Client: The target is a UspA domain-containing protein from Betaproteobacteria: MKILVAVDGSKFSLHAVKYAAKLVAGLQSGPHSITLICVHDDTGLNHAKSFVGKAAVADYLREVCEKELKPARKLLEAAGIRHDMVERTGHVAKEILDCAGKGKFDLVVLGSKGRGAIADLLIGSVAQRVLAAARQPVLLVK

The starting minibinder is: MTTRELYEELVEAIKGDPDVKLQLREGLSIKERLEIAEKFGAKAQVRVNGKPVKDPSLAKDDDDFSVTFYWGDESESQ

This is the structural model for those sequences.
Amino acid sequence: MKILVAVDGSKFSLHAVKYAAKLVAGLQSGPHSITLICVHDDTGLNHAKSFVGKAAVADYLREVCEKELKPARKLLEAAGIRHDMVERTGHVAKEILDCAGKGKFDLVVLGSKGRGAIADLLIGSVAQRVLAAARQPVLLVK
Amino acid sequence: MTTRELYEELVEAIKGDPDVKLQLREGLSIKERLEIAEKFGAKAQVRVNGKPVKDPSLAKDDDDFSVTFYWGDESESQ
């Protein structure tokens, strides 16, 4: 089973990673793997690209993704779970959906909320958009 | 592994956990998805063209529908 888990550095996304790890550990047949996807929207960075160059912006976003991925990677390493990581730039839900389809993933796992979540929201905007368009099974984790 | 077997394995692995929801959109008929919900004691929210419905028989041949499996309180999921 190929599992895609979205990570944005929030406690909600880390909880989703924990749940995915527990799920994989309980499955009987193999092989199973977790791919962590980290997406940063770069549409607001066009001016920065012009001043400091595309490579500098790309390096910055990679550093942000590496920081956000670190707790999730440590969790999967400690659990002995086969995993890899994908870093994307673009519209968050769109990049998640594109990766899920082209990578032929069997399951998409999301935290119900993400970074900057408002306390009165039940489901974050990224999760709502993924649920609206995903063809794969989607697991939402509180 | 068949689509039915995959979906049953997923639902069985999460059954009884109020902190998760599983949406299934493609690969099985509405009847088959509801059979899985009954088998594992899940509540099921059916959506047709993105809109929640109370009666799955309201789905039509050309509708886009999904089924979300859960075990928590439905009133909290709104």

Consultant: Every structure and outcome here is a model's prediction, untested by experiment.

Client: What does P18F+R25P+Q78S do to the binder?

Consultant: Predicted binding is weaker. The binder's loop residue R25 hydrogen-bonds to the backbone of target L131 and A132. Proline has no donor and instead rests against target R135, Q136 and P137. Losing those bonds is a plausible cause, since positions 18 and 78 hardly reach the target.

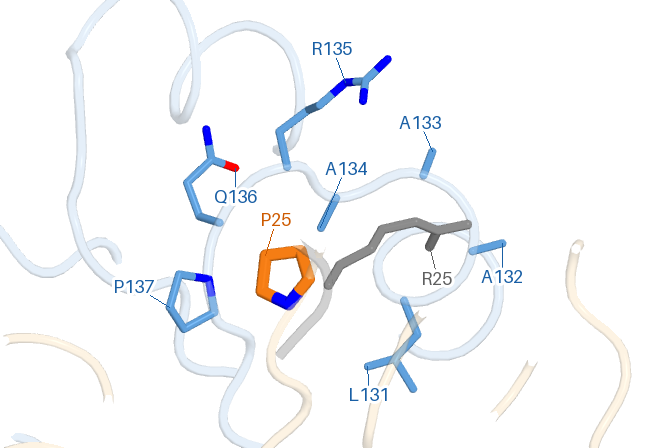
R25P near target L131, A132 and R135 to P137, with old side chains gray, new ones orange and target residues blue. Throughout, dashed lines are the polar contacts of just the one model drawn; some don't hold up in repeat predictions, and the text doesn't count them.

Client: What about L24W+R25K?

Consultant: The calculation disfavors it. Tryptophan keeps the contact that L24, in the binder's first strand, makes with target P137. Lysine preserves the charge but bonds only to target A132, perhaps because it lacks arginine's broad array of donors. Either mutation could be responsible.

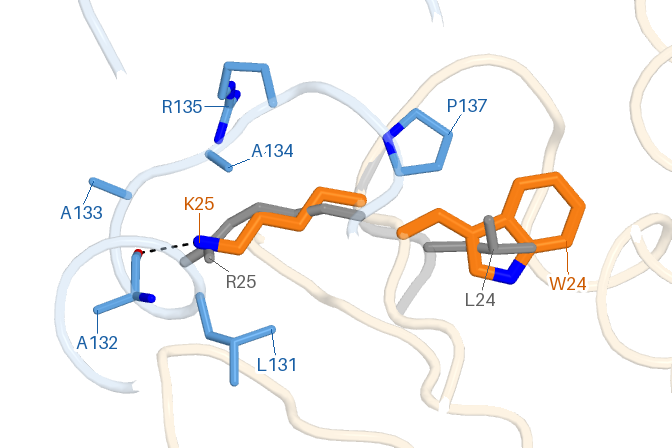
L24W and R25K beside target L131, A132 and P137.

Client: And Y7E+V20L+E26Y?

Consultant: Predicted binding is about the same, so the starting design remains the template. Binder position 7 loses touch with target P137, while Y26 hydrogen-bonds to target R135. Leucine at 20 covers the same target patch as valine, Y19, L139 and V141, suggesting room for a larger aliphatic group.

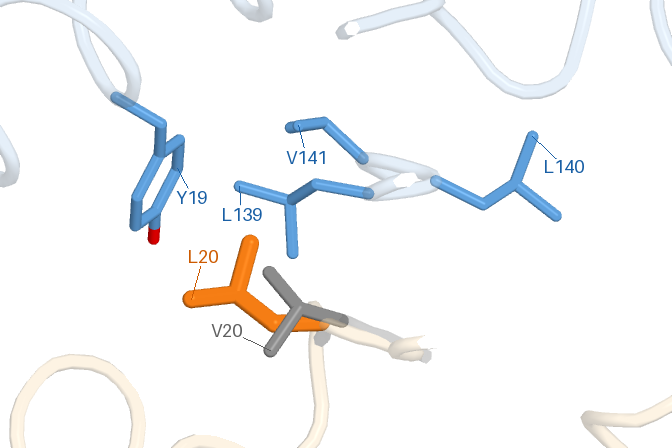
V20L with target Y19, L139 and V141.

Client: How does L24H+E26M+S77R fare?

Consultant: It is disfavored by the calculation. H24 still meets target P137, M26 still meets target R135, and binder position 77 stays clear. Histidine may suit proline's nonpolar ring less than leucine does, but the contacts don't settle it.

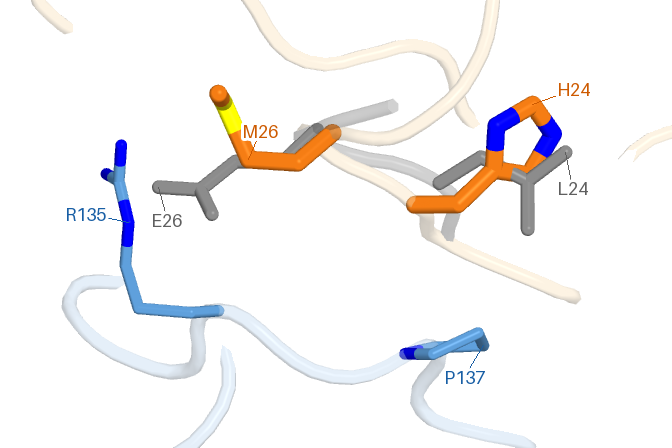
L24H and E26M near target P137 and R135.

Client: Suppose the step is K21E+E26K+S77T.

Consultant: The prediction hardly moves, and the template stays. Binder E21 keeps the strand's backbone bond to target L140 and adds a salt bridge to target K142. However, K26 puts a positive charge beside target R135, so the effects may cancel. T77 only grazes the target.

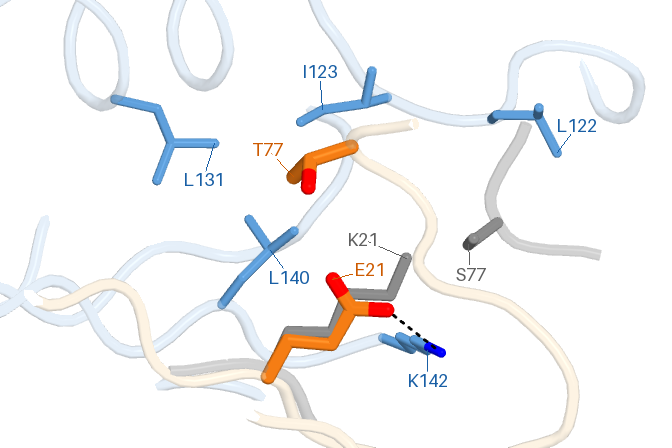
K21E and S77T near target I123, L131, L140 and K142.

Client: What happens with L6K+K21E+K51R?

Consultant: Predicted binding is stronger, and this becomes the template. E21 again pairs with target K142, this time with binder E26 intact. In the first helix, K6 trades leucine's contact with target M1 for a faint one with target D106, while R51 lies away from the interface. The salt bridge is the likeliest contributor, though it is never tried alone.

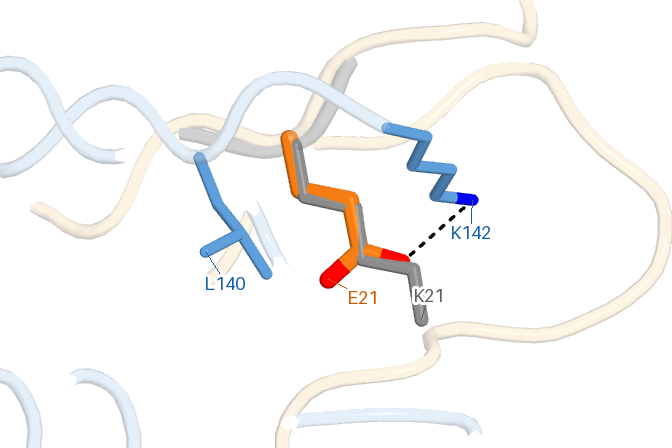
K21E alongside target L140 and K142.

Client: From there, what does A13Q+L24N give?

Consultant: Much weaker predicted binding. Binder Q13 reaches target L23 and G26, but the small, polar N24 leaves target P137, and the bridge from binder E21 to target K142 disappears. Removing leucine may unsettle the whole strand.

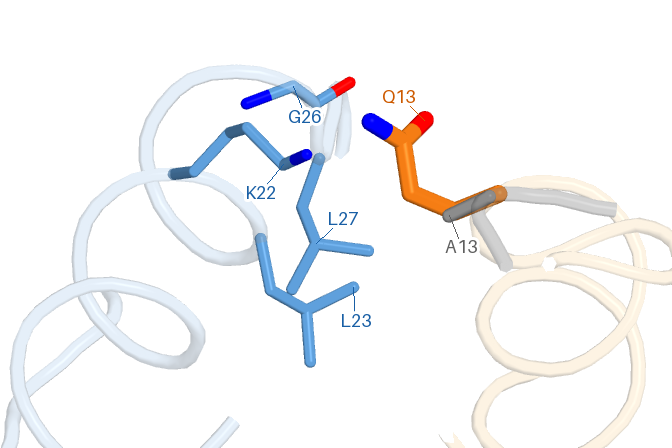
A13Q near target L23 and G26.

Client: How about L22V+L24D+R25W?

Consultant: The calculation strongly disfavors it and cannot place the binder reliably, so the new contacts are unknown. In the template, L22 lies against target L139, L24 against target P137, and R25 bonds to the backbone of target L131, A132 and A134. Disturbing all of these together may be too much.

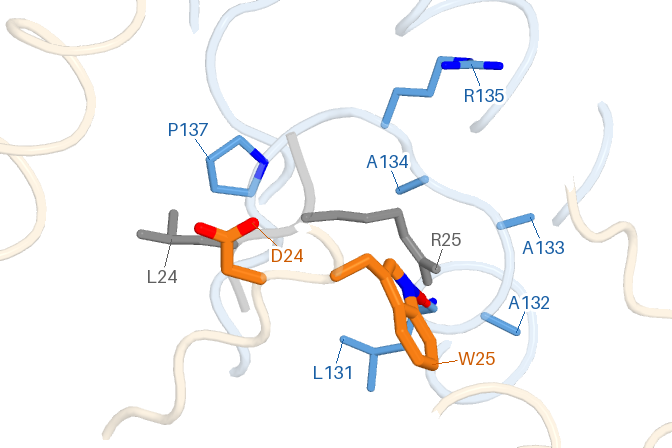
L24D and R25W with target L131 to R135 and P137.

Client: And I14V+D63M?

Consultant: The calculation is indifferent, so neither is kept. In the binder's first helix, valine retains isoleucine's contacts with target Y19 and L139, as a similar but smaller hydrophobic residue might. Binder position 63 makes no lasting contact.

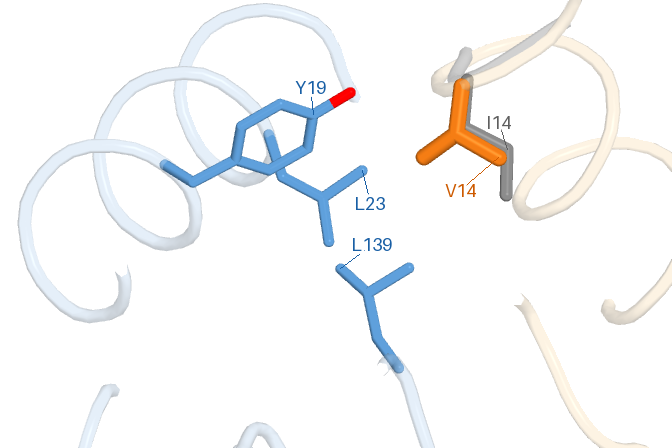
I14V beside target Y19, L23 and L139.

Client: What is the outcome of Y7F+I14Y+E26L?

Consultant: Predicted binding weakens. F7 stays on target P137, and Y14 adds contact with target L23 and a bond to the backbone of target Y19. Yet L26 cannot keep glutamate's salt bridge to target R135, and binder E9 loses its bonds to target Q28 and S29. The bulky tyrosine may be nudging the helix aside.

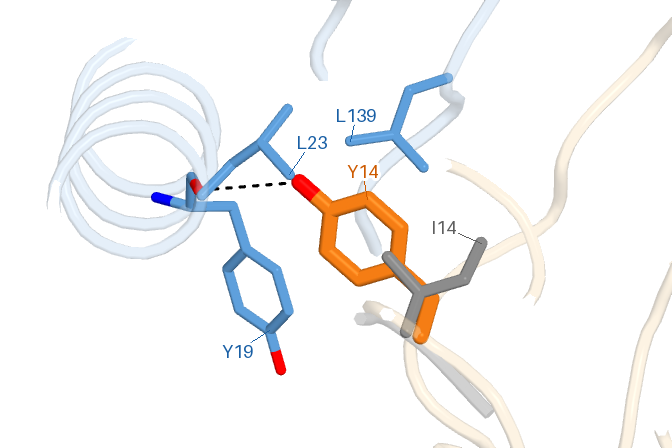
I14Y among target Y19, L23 and L139.

Client: What about I14T+L24E?

Consultant: It is heavily disfavored by the calculation. T14 only brushes target Y19, L23 and L139, and E24 abandons target P137. Binder E21 also loses its salt bridge, and binder Q23 its side-chain bond to target L131. Both mutations put polar groups at nonpolar sites, which probably explains the drop.

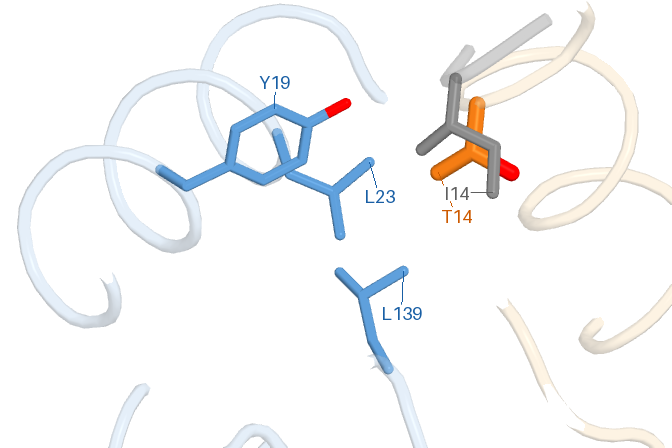
I14T facing target Y19, L23 and L139.

Client: How does E9R+L10F+E76Q compare?

Consultant: It comes out level in the calculation, leaving the template in place. Binder F10 spreads across target M1, L23, L107 and P137, well beyond leucine's reach, and Q76 adds target L140. R9, though, gives up glutamate's hydrogen bonds to target Q28 and S29, possibly offsetting the extra hydrophobic contact.

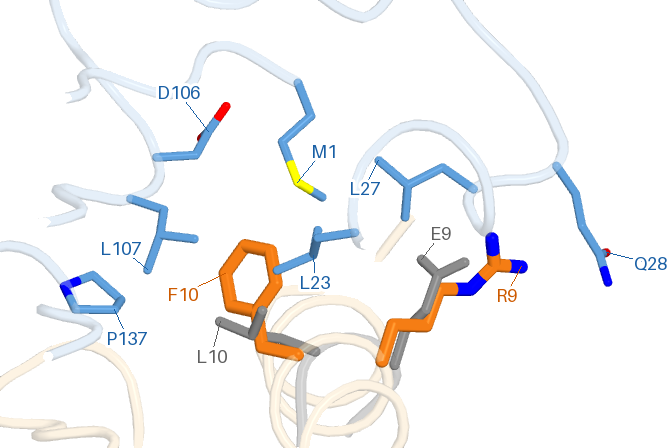
E9R and L10F with target M1, L23, L27, Q28, L107 and P137.

Client: And L10M+V20L+R25Y?

Consultant: Predicted binding is far weaker, with no trustworthy arrangement of the complex. V20L appears tolerated in an earlier step, so suspicion falls on losing R25's bonds to the target backbone, although L10M could contribute.

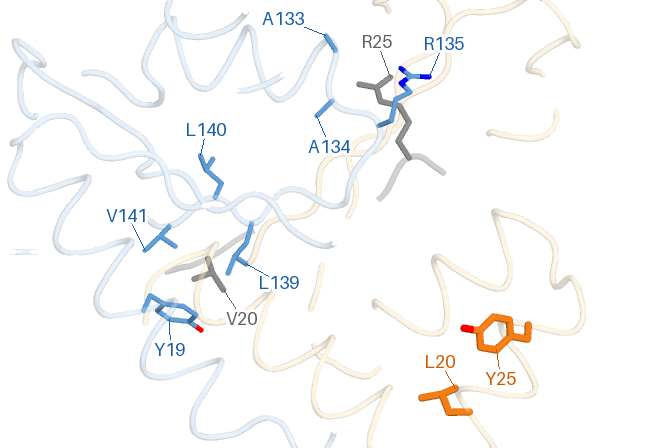
V20L and R25Y laid onto the earlier design's pose, near target Y19, A133 to R135 and L139 to V141.

Client: What does A13N+P18W change?

Consultant: Little in predicted binding, and neither carries forward. N13 skims target L23, G26 and L27, much as alanine skims the leucines. W18 loses proline's backbone bond to target K142 and scarcely meets it. Both binder positions seem peripheral.

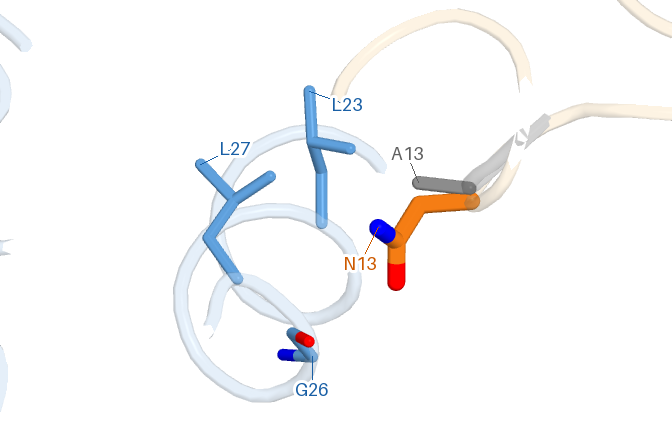
A13N next to target L23, G26 and L27.

Client: What about Y7R+F69L?

Consultant: The calculation favors it, making it the new template. Binder R7 lies against target P137 as tyrosine does, presumably through its long aliphatic stem. L69, in the binder's third strand, makes no lasting target contact. The contacts don't explain the gain, and neither mutation can be credited alone.

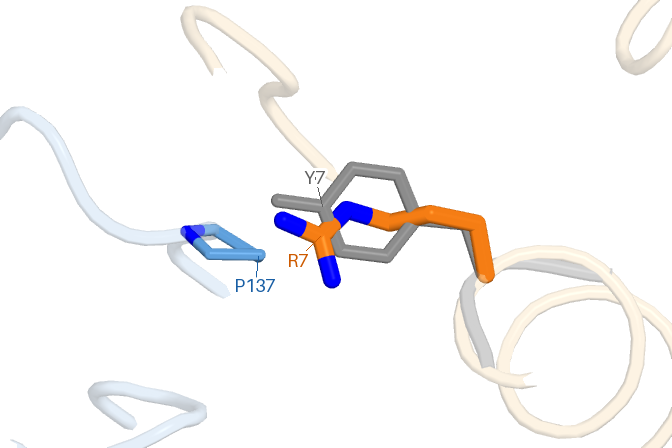
Y7R beside target P137.

Client: On that template, what does I14V+R33K do?

Consultant: Predicted binding is essentially unchanged, so the template stands. Binder V14 only grazes target Y19, L23 and L139, and K33 is off the interface. Elsewhere contacts reshuffle, with binder L10 meeting target P137 as binder L24 leaves it.

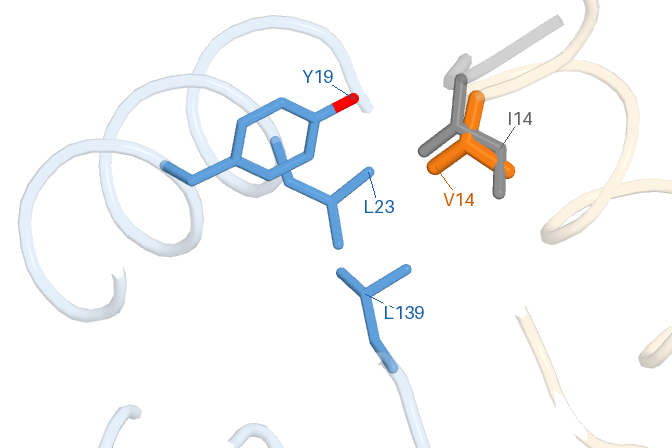
I14V near target Y19, L23 and L139.

Client: And K31A+L58E+F65H?

Consultant: The calculation shows no preference, and none is kept. These binder positions, in the second helix, a loop and the third strand, have no persistent target contact before or after.

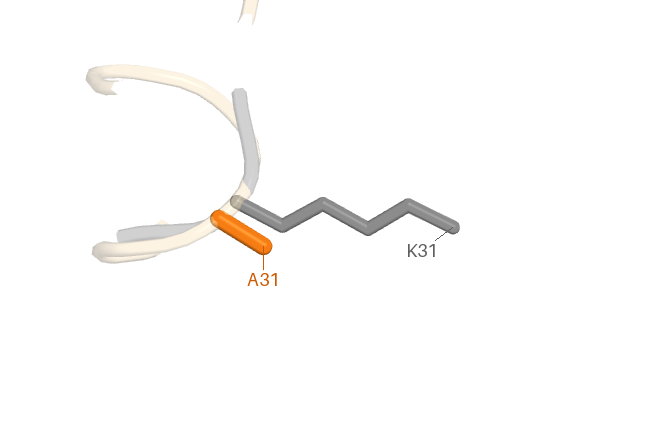
K31A, with no target residue close enough to draw.

Client: How does V20H+E26K+S77A turn out?

Consultant: Predicted binding falls sharply. H20 keeps target Y19 and V141 but loses L139, and binder D17 lets go of target Y19. K26 forfeits the salt bridge to target R135, while A77 loses only a faint contact. Since E26K appears in an earlier neutral step, polar histidine in the hydrophobic patch is the stronger suspect.

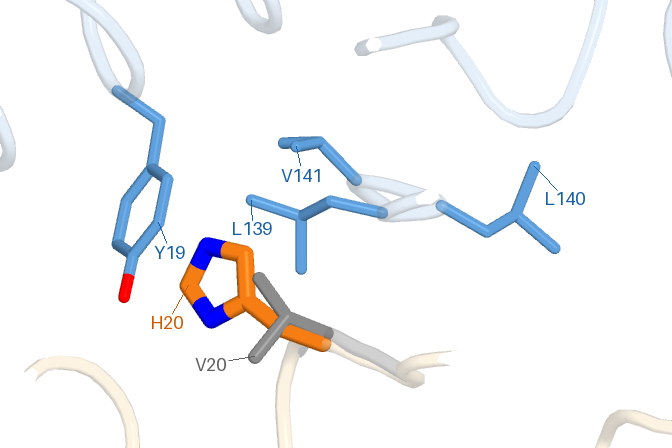
V20H with target Y19, L139 and V141.

Client: What about I14V+F65H?

Consultant: It makes no clear difference to the calculation, and the template holds. Binder V14 touches target L139, whereas isoleucine touches target Y19, and H65 stays off the interface. Valine again seems an adequate substitute.

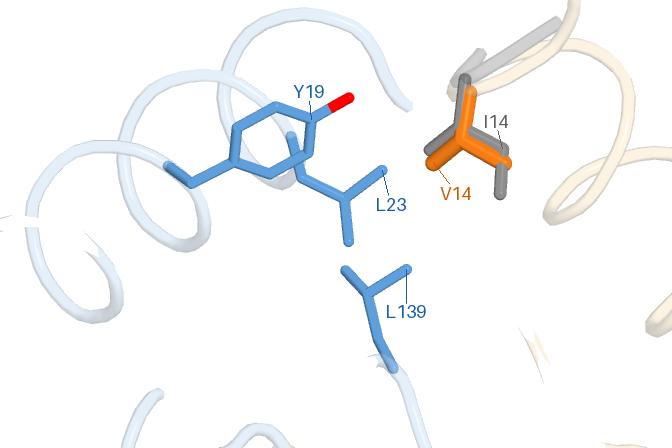
I14V in relation to target Y19, L23 and L139.

Client: Which design is best overall?

Consultant: The template carrying L6K+Y7R+K21E+K51R+F69L, which has a confidently modelled interface and stronger predicted binding than the start: MTTREKREELVEAIKGDPDVELQLREGLSIKERLEIAEKFGAKAQVRVNGRPVKDPSLAKDDDDFSVTLYWGDESESQ

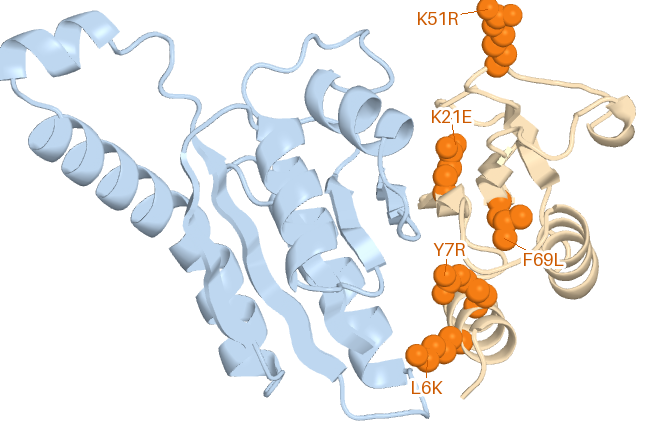
The final complex, with the target pale blue, the binder pale orange and side chains that differ from the start as orange spheres.

Client: So what does this target want from a binder?

Consultant: The predictions favor a strand, binder residues 19 to 24, whose backbone pairs with target V138, L140 and K142. It should offer aliphatic side chains: valine or leucine at 20 for target Y19, L139 and V141, leucine at 22 for target L139, and leucine at 24 for target P137. Just beyond, they favor arginine at 25, bonding to the backbone of target L131, A132 and A134. Every step that replaces binder L24 or R25 is disfavored, though always with other mutations present.

The best design also sets glutamates at 21 and 26 against target K142 and R135. Its first helix supplies R7 against target P137, E9 for target Q28 and S29, a hydrophobic residue at 10 for target L23 and L107, and isoleucine at 14 for target Y19, where valine also serves.

The predictions argue against polar residues at binder positions 14, 20 and 24, bulky aromatics at 14 and 24, and giving up R25.